# Designing a helical minibinder for a fungal TUDOR domain protein

Target, the hypervirulence associated protein TUDOR domain-containing protein from the Alternaria alternata complex: MSSQATIPEGERKKANVARDANAAERVAGFKVGDKVKMKVIESLEDGSTRTSFRTFTISTAHDNGLRWVYQLSNSEGSLHEDGARFPETELKAA

Starting minibinder, 83 residues: DRLRRLRRVARRFRRNQGSFLDDRYYWQLRIIFALIEGGSGRRSIRRLRRIIDEAMRDASRDNTAEAREFLEFLKRLKEILDQ

This is the structural model for those sequences.
Amino acid sequence: MSSQATIPEGERKKANVARDANAAERVAGFKVGDKVKMKVIESLEDGSTRTSFRTFTISTAHDNGLRWVYQLSNSEGSLHEDGARFPETELKAA
Amino acid sequence: DRLRRLRRVARRFRRNQGSFLDDRYYWQLRIIFALIEGGSGRRSIRRLRRIIDEAMRDASRDNTAEAREFLEFLKRLKEILDQ
């Protein structure tokens, strides 16, 4: 119950007014150890792609100056996509 | 082999620069990455070429620094594919 979502300002990001106007609003929605779900894109044998949700654990959290980004570990403890950083908007609480 | 080199280049870019990309380029990167990581056949390679060429045309019309970095990444992938 302790983790609250930040105040959503999702009405419009298309204006792209993020010239640090939202700097005070950038609060991490997740912390190290949290379980999250994320959409993953899988390549199929016929060359098409498919999406599914998978569960990961937050390994790191970092504010890169534009958004909070996270590295994710799988159930084996390895970093998903070799340590790629995923924006918070891709993640949901598991 | 060629796929291993593609993966190395793509993973480095994804890790270092991918989270700065605008939404359109970010999604193109996600699809490209999935095709490279899947690496299952000739149809995947053909689709990868098509998506890279499309993304290169889009990025070349954009003068932002992120588009230029993405374009350089796409050129490196295309060079590997053409070898």
């Amino acid at each position: 119950m302790s983790s609250q979502a930040t105040i959503p300002e999702g009405e419009r990001k298309k204006a792209n007014v993020a010239r640090d106007a939202n700097a005070a609003e950038r609060v991490a929605g997740f912390k190290v150890g949290d379980k999250v779900k994320m959409k993953v894109i899988e390549s199929l044998e016929d060359g098409s792609t498919r999406t599914s949700f998978r569960t990961f654990t937050i390994s790191t959290a970092h504010d890169n100056g534009l958004r909070w980004v996270y590295q994710l570990s799988n159930s084996e403890g390895s970093l998903h996509e070799d340590g790629a950083r995923f924006p918070e908007t891709e993640l949901k609480a598991a | 082999d060629r796929l291993r080199r593609l993966r190395r280049v793509a993973r480095r870019f994804r890790r270092n620069q991918g989270s700065f990309l605008d939404d359109r380029y970010y999604w193109q990167l996600r699809i490209i990455f999935a095709l490279i990581e899947g690496g299952s056949g000739r149809r995947s390679i053909r689709r990868l070429r098509r998506i890279i060429d499309e993304a290169m045309r889009d990025a070349s019309r954009d003068n932002t620094a992120e588009a230029r970095e993405f374009l350089e990444f796409l050129k490196r992938l295309k060079e590997i594919l053409d070898q």

The site ran from the target's strands and turn at M38 to T51, across its loops around N64 and E81 to P87, to a short helix carrying T89 and E90. The binder faced it with three helices. All structures and binding effects here were computed, and would need checking by experiment.

Every substitution was in the binder, and each mutant was compared with the template, meaning the best design up to that point.

## The target's strands and the turn around D46

The first mutant changed L to Q at position 35 and R to W at position 47. The leucine had rested against target T49, and the arginine had hydrogen-bonded to the backbone of target G47. The pair was predicted to diminish binding, and no reliable pose emerged. Losing a nonpolar contact or a flexible hydrogen-bond donor could each have been responsible.

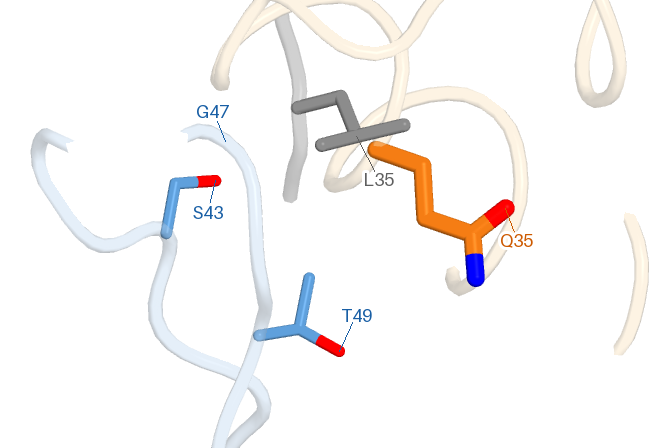
L to Q at binder position 35 near target S43, G47 and T49, with the old side chain gray, the new one orange and target residues blue. The close-ups each come from a single predicted structure, whose polar contacts are dashed; the text counts only contacts that most of the models share.

Next came G to T at position 41, a loop residue with no consistent target contact. Expected affinity stayed about the same. The threonine only grazed target E45, D46 and G47, probably too lightly to matter, while some helix 1 contacts dropped away.

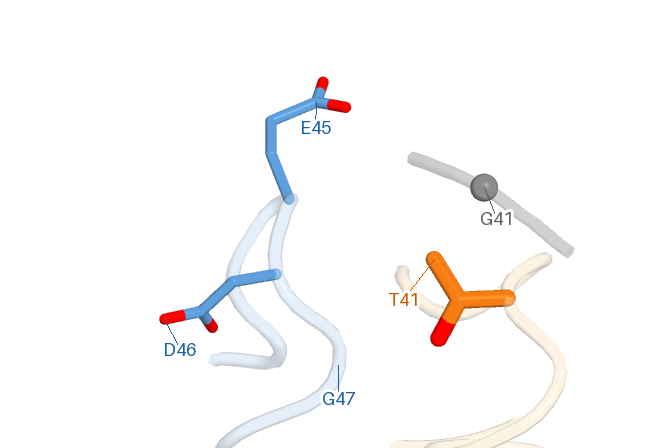
G to T at binder position 41, with target E45, D46 and G47.

R to M at position 43 replaced a helix 3 arginine that lay against target D46. The modelled interaction was essentially unchanged. Methionine made the same contact, suggesting that the positive charge had contributed little despite the neighboring acid.

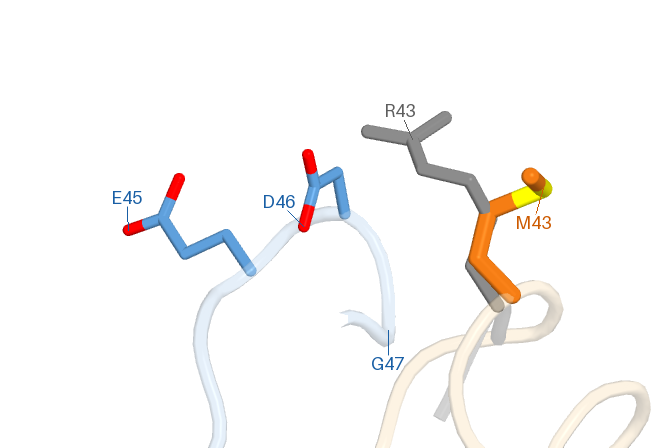
R to M at binder position 43, with target E45, D46 and G47.

In helix 2, A to H at position 34 altered a residue that sat against target I41. This was expected to reduce affinity, and the binder could not be placed with confidence. A bulky, polar ring probably fitted poorly where a methyl group had met a hydrophobic side chain.

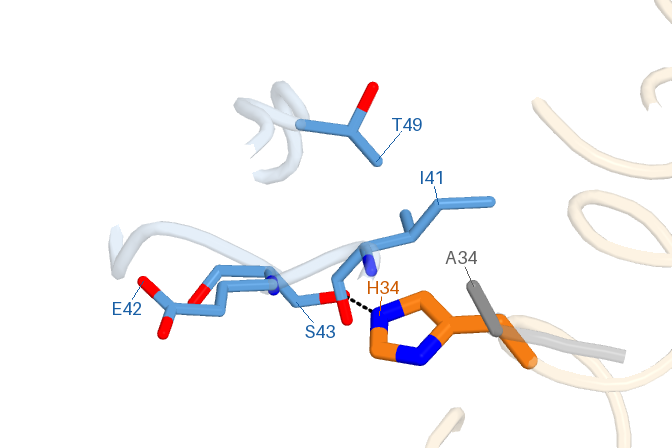
A to H at binder position 34, with target I41, E42, S43 and T49.

## The N64 loop and the stretch from E81 to E90

S to E at position 19 changed a helix 1 serine that hydrogen-bonded to target N64 and, through its backbone, to target R67. The substitution was predicted to boost binding greatly, and it entered the template. Glutamate kept those bonds, added a backbone bond to N64, packed against target V69 and R85, and formed a salt bridge with R85. Binder D23 also gained a hydrogen bond to target T89. The longer polar side chain seemed to tie together two target loops that serine could not span.

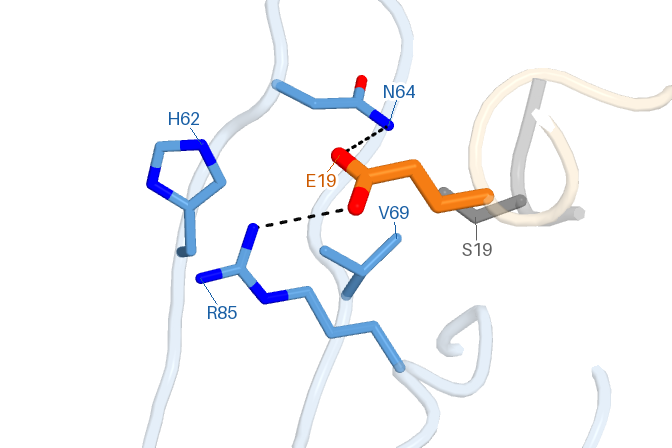
S to E at binder position 19, with target H62, N64, V69 and R85.

The following mutant combined R to K at position 11, R to Y at position 14, F to Y at position 20 and R to K at position 43. On the target, R11 had brushed D82, R14 had salt-bridged E81 and touched A84, F20 had covered N64 and L66, and R43 had skimmed D46 and G47. The modelled interaction got much weaker. Y14 hydrogen-bonded to E81 without the charge pairing, Y20 lost a backbone bond to R67, and binder Y26 let go of target R85 and F86. No single substitution could be blamed.

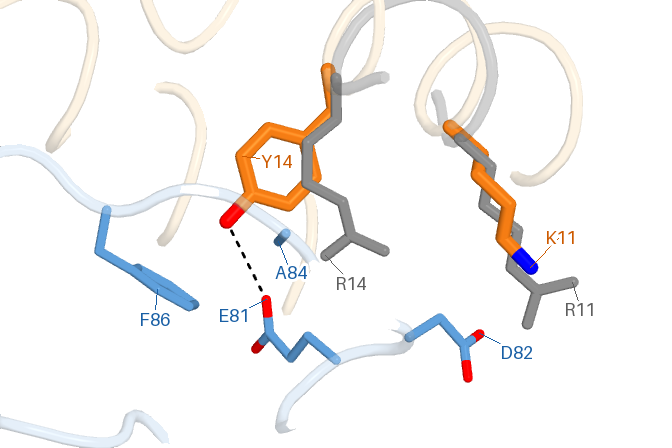
R to Y at binder position 14 and R to K at position 11, with target E81, D82, A84 and F86.

Another set comprised E to I at position 19, F to Y at position 20, Y to Q at position 26 and A to G at position 34. The old residues had met, respectively, target N64 and R85; N64 and L66; F86, P87 and E90; and I41. Expected affinity fell sharply, with no dependable pose. Isoleucine could not reproduce glutamate's side-chain bonds, glutamine lacked a ring, and glycine tends to loosen helices, so several causes were plausible.

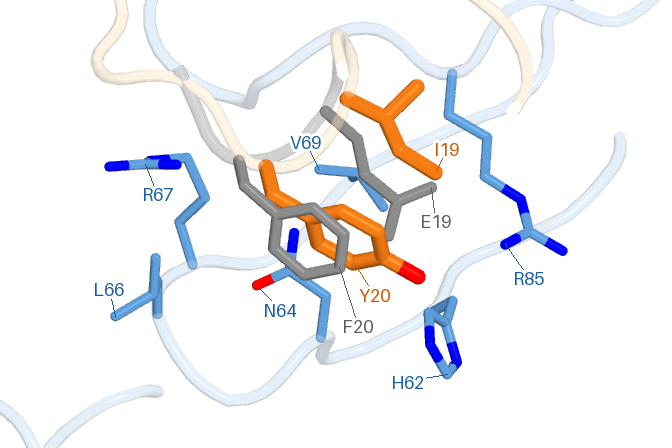
E to I at binder position 19 and F to Y at position 20, overlaid on the earlier design's pose, with target H62, N64, L66, R67, V69 and R85.

R to V at position 14 came with D to S at position 23, R to H at position 30 and S to M at position 44. R14 had paired with target E81, D23 had bonded to target T89, and S44 had barely reached target G47. R30 had packed against target M38 and F86, bonded to the K39 backbone and salt-bridged E90. This mutant was predicted to diminish binding severely and gave no trustworthy pose. The shorter residues at 14, 23 and 30 may have fallen short of their partners.

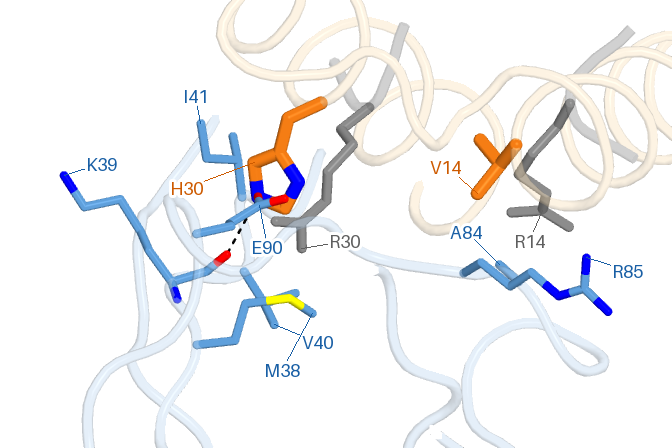
R to H at binder position 30 and R to V at position 14, with target M38, K39, V40, I41, A84, R85 and E90.

Y to F at position 26 was then paired with G to T at position 41. The tyrosine had lain on target F86, P87 and E90 and hydrogen-bonded to the R85 backbone, while the glycine made no steady contact. The pair was expected to enhance affinity, and both were carried forward. F26 kept the packing without the hydrogen bond, and T41 just reached target E45. Since threonine alone had been neutral on an earlier template, the likelier explanation was that this patch suited a plain hydrophobic ring.

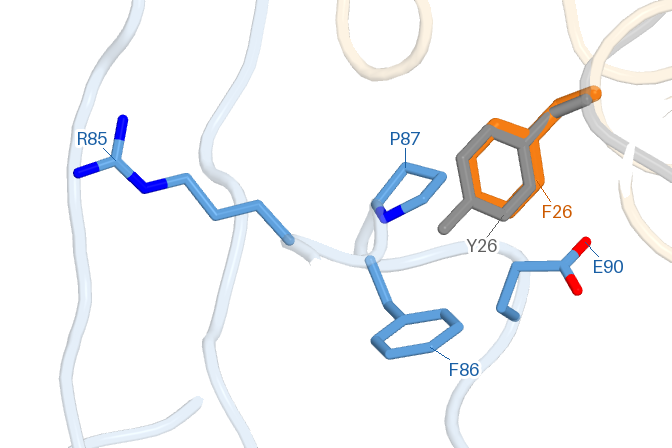
Y to F at binder position 26, with target R85, F86, P87 and E90.

The next mutant carried R to T at position 14, E to K at position 19, G to A at position 38 and R to Y at position 47. R14 and E19 had salt-bridged target E81 and R85, respectively, whereas G38 and R47 had only skimmed the target around S43 and G47. The modelled interaction got far weaker, and the pose became uncertain. Lysine facing target R85 was an obvious suspect for charge repulsion, though it was not tested alone.

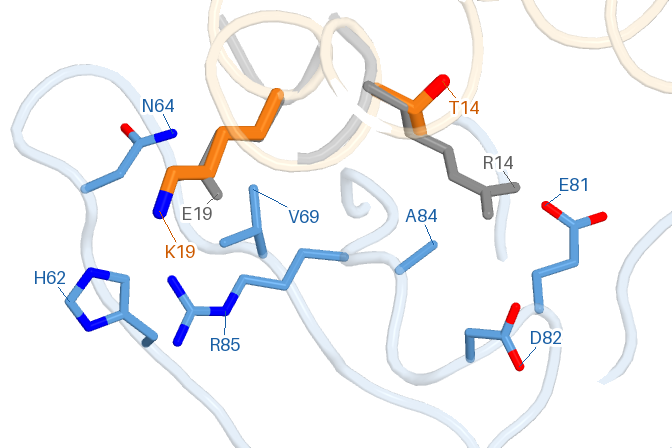
E to K at binder position 19 and R to T at position 14, overlaid on the earlier design's pose, with target H62, N64, V69, E81, D82, A84 and R85.

A conservative pair followed: R to K at position 30 and L to I at position 35. The arginine had engaged target M38, K39, F86 and E90, and the leucine target T49. Together they were predicted to diminish binding. I35 still touched T49, and K30 kept the K39 and E90 bonds but lost the packing against M38 and F86. Arginine's flat guanidinium group may have supplied shape as well as charge, although a cost from the branched isoleucine remained possible.

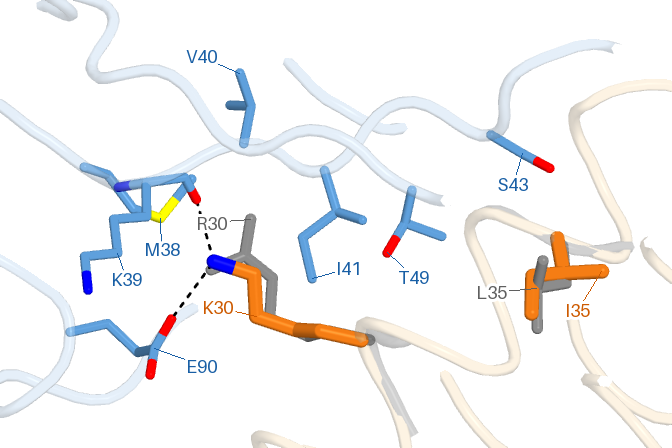
R to K at binder position 30 and L to I at position 35, with target M38, K39, V40, I41, S43, T49 and E90.

E to W at position 19, L to D at position 21, F to V at position 26 and R to Y at position 30 were made together. On the target, E19 had linked N64 and R85, L21 had grazed R67, F26 had covered F86 and P87, and R30 had bridged K39 and E90. This was expected to reduce affinity drastically, and no convincing complex formed. Removing salt bridges and an aromatic contact at once probably left too little to hold the binder in place.

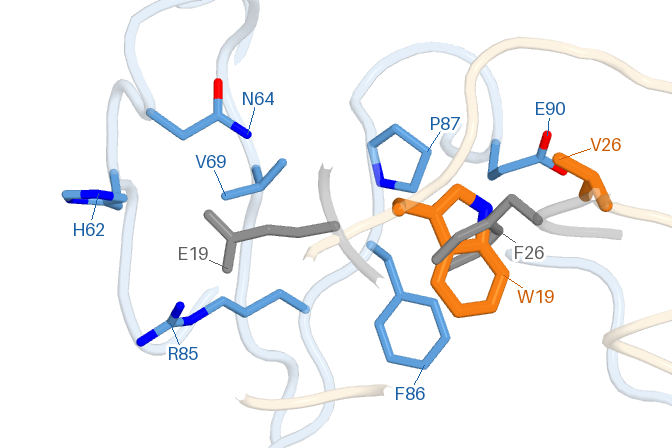
E to W at binder position 19 and F to V at position 26, with target H62, N64, V69, R85, F86, P87 and E90.

## Around E81, L66 and the strand edge at S43

R to Q at position 14 accompanied S to Q at position 44. The arginine had salt-bridged target E81 and packed against A84, while the serine hardly touched target S43 and G47. Predicted binding held about level. Q14 still hydrogen-bonded to E81, and Q44 bonded to target S43 and the L44 backbone. Either the new contacts offset the lost salt bridge, or neither mattered much.

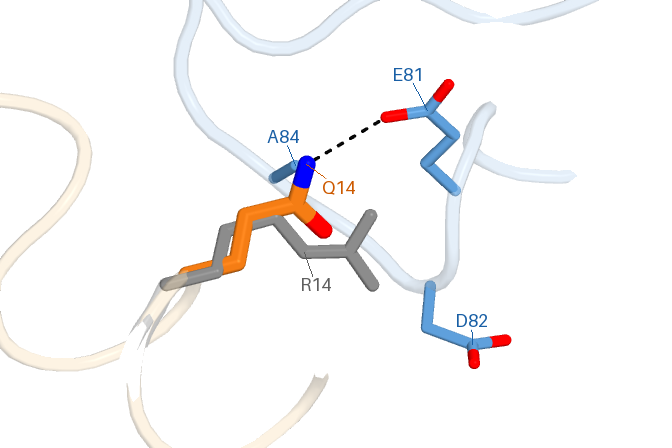
R to Q at binder position 14, with target E81, D82 and A84.

Another mutant had R to S at position 14, F to H at position 20, L to Q at position 21 and L to I at position 35. Their target partners had been, in order, E81 and A84; N64 and L66; R67, faintly; and T49. Modelled binding weakened greatly, leaving no credible pose. Serine may have been too short to reach E81, and histidine too polar for L66.

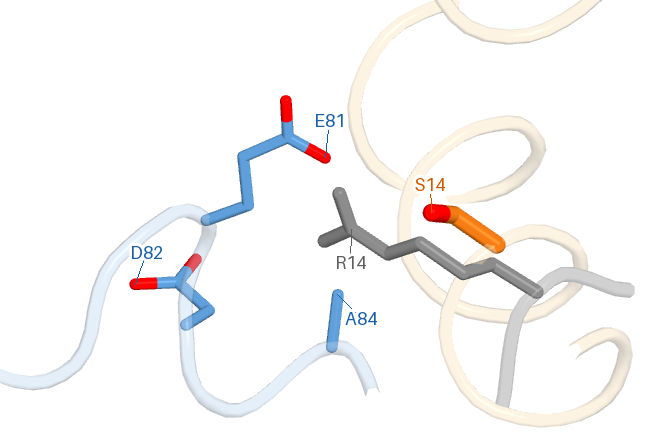
R to S at binder position 14, with target E81, D82 and A84.

F to Y at position 20 was combined with F to V at position 33, S to Q at position 44 and R to A at position 61. F20 had packed against target N64 and L66, S44 had brushed target S43 and G47, and F33 and R61 had no stable target contact. The combination was predicted to boost binding and became the template. Y20 kept its packing, while V33 and A61 stayed off the interface. Q44 again bonded to target S43 and the L44 backbone, and binder T41 bonded to the backbone of target E45. A firmer hold on this edge was a plausible reason, but no substitution was isolated.

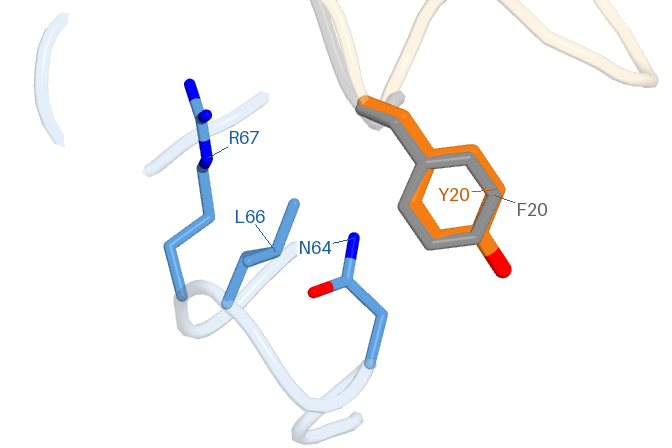
F to Y at binder position 20, with target N64, L66 and R67.

Then came R to Y at position 14, E to Q at position 19, R to N at position 43 and Q to T at position 44. R14 and E19 had salt-bridged target E81 and R85, R43 had touched target D46, and Q44 had bonded to target S43 and L44. Expected affinity barely moved. Y14 bonded to E81 and packed against target A84 and F86, Q19 retained N64 and R85, N43 still met D46, and T44 made only glancing contacts. Reach and hydrogen bonding at 14 and 19 apparently mattered more than charge. Tyrosine at 14 and 20 also now looked unlikely to explain the earlier drop alone.

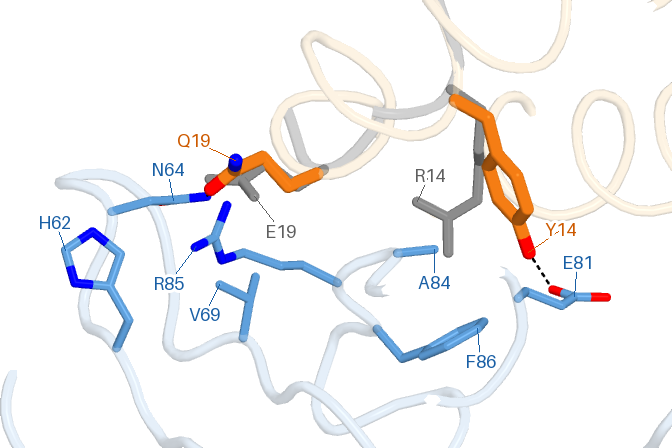
E to Q at binder position 19 and R to Y at position 14, with target H62, N64, V69, E81, A84, R85 and F86.

F to K at position 26 was tested with T to K at position 41. The phenylalanine had covered target F86, P87 and E90, and the threonine had bonded to the backbone of target E45. The modelled interaction got much weaker. K26 barely reached P87 and E90, K41 touched E45 without the hydrogen bond, and binder D23 lost target T89. Neither lysine formed a salt bridge with its neighboring glutamate, and losing the ring was probably the larger cost.

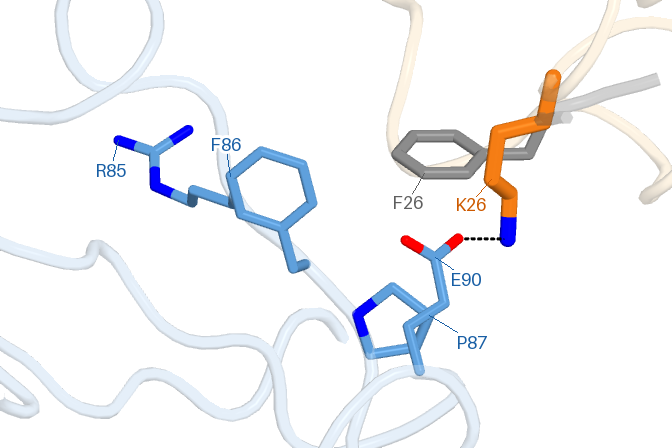
F to K at binder position 26, with target R85, F86, P87 and E90.

## The whole interface

The best design carried E19, Y20, F26, V33, T41, Q44 and A61. It had a confidently modelled interface and was predicted to bind far better than the start.

Its sequence: DRLRRLRRVARRFRRNQGEYLDDRYFWQLRIIVALIEGGSTRRQIRRLRRIIDEAMRDASADNTAEAREFLEFLKRLKEILDQ

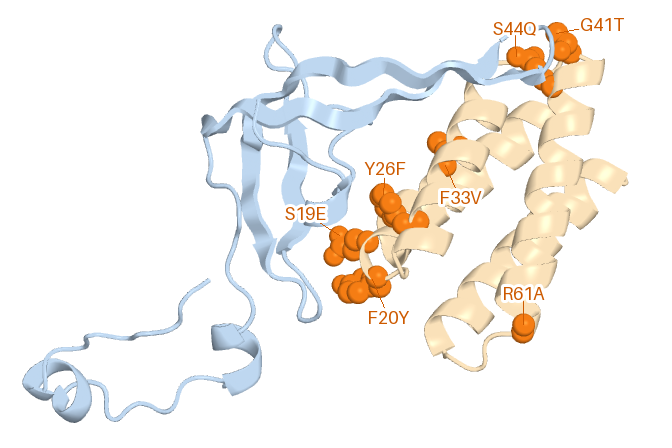
The final complex, with the target pale blue, the binder pale orange and side chains that differ from the start as orange spheres.

The predictions favored a long polar side chain at binder position 19, between target N64 and R85. Glutamate had the clearest support, and glutamine was tolerated in combination. They also favored phenylalanine at 26 over target F86 and P87, arginine at 30 reaching target K39 and E90, and alanine at 34 against target I41.

At binder position 14, arginine, glutamine or tyrosine could reach target E81, and either phenylalanine or tyrosine at 20 covered target L66. Binder D23 and W27, never varied alone, held target T89 and the K39 and I41 pair, respectively. T41 and Q44 added hydrogen bonds along the target's S43 to E45 edge, with uncertain benefit, while position 43 was permissive.

The predictions argued directly against histidine at binder position 34. More tentatively, since these changes came in groups, they disfavored short residues at 14, hydrophobic or positive residues at 19, losing the ring at 26 and replacing the arginine at 30.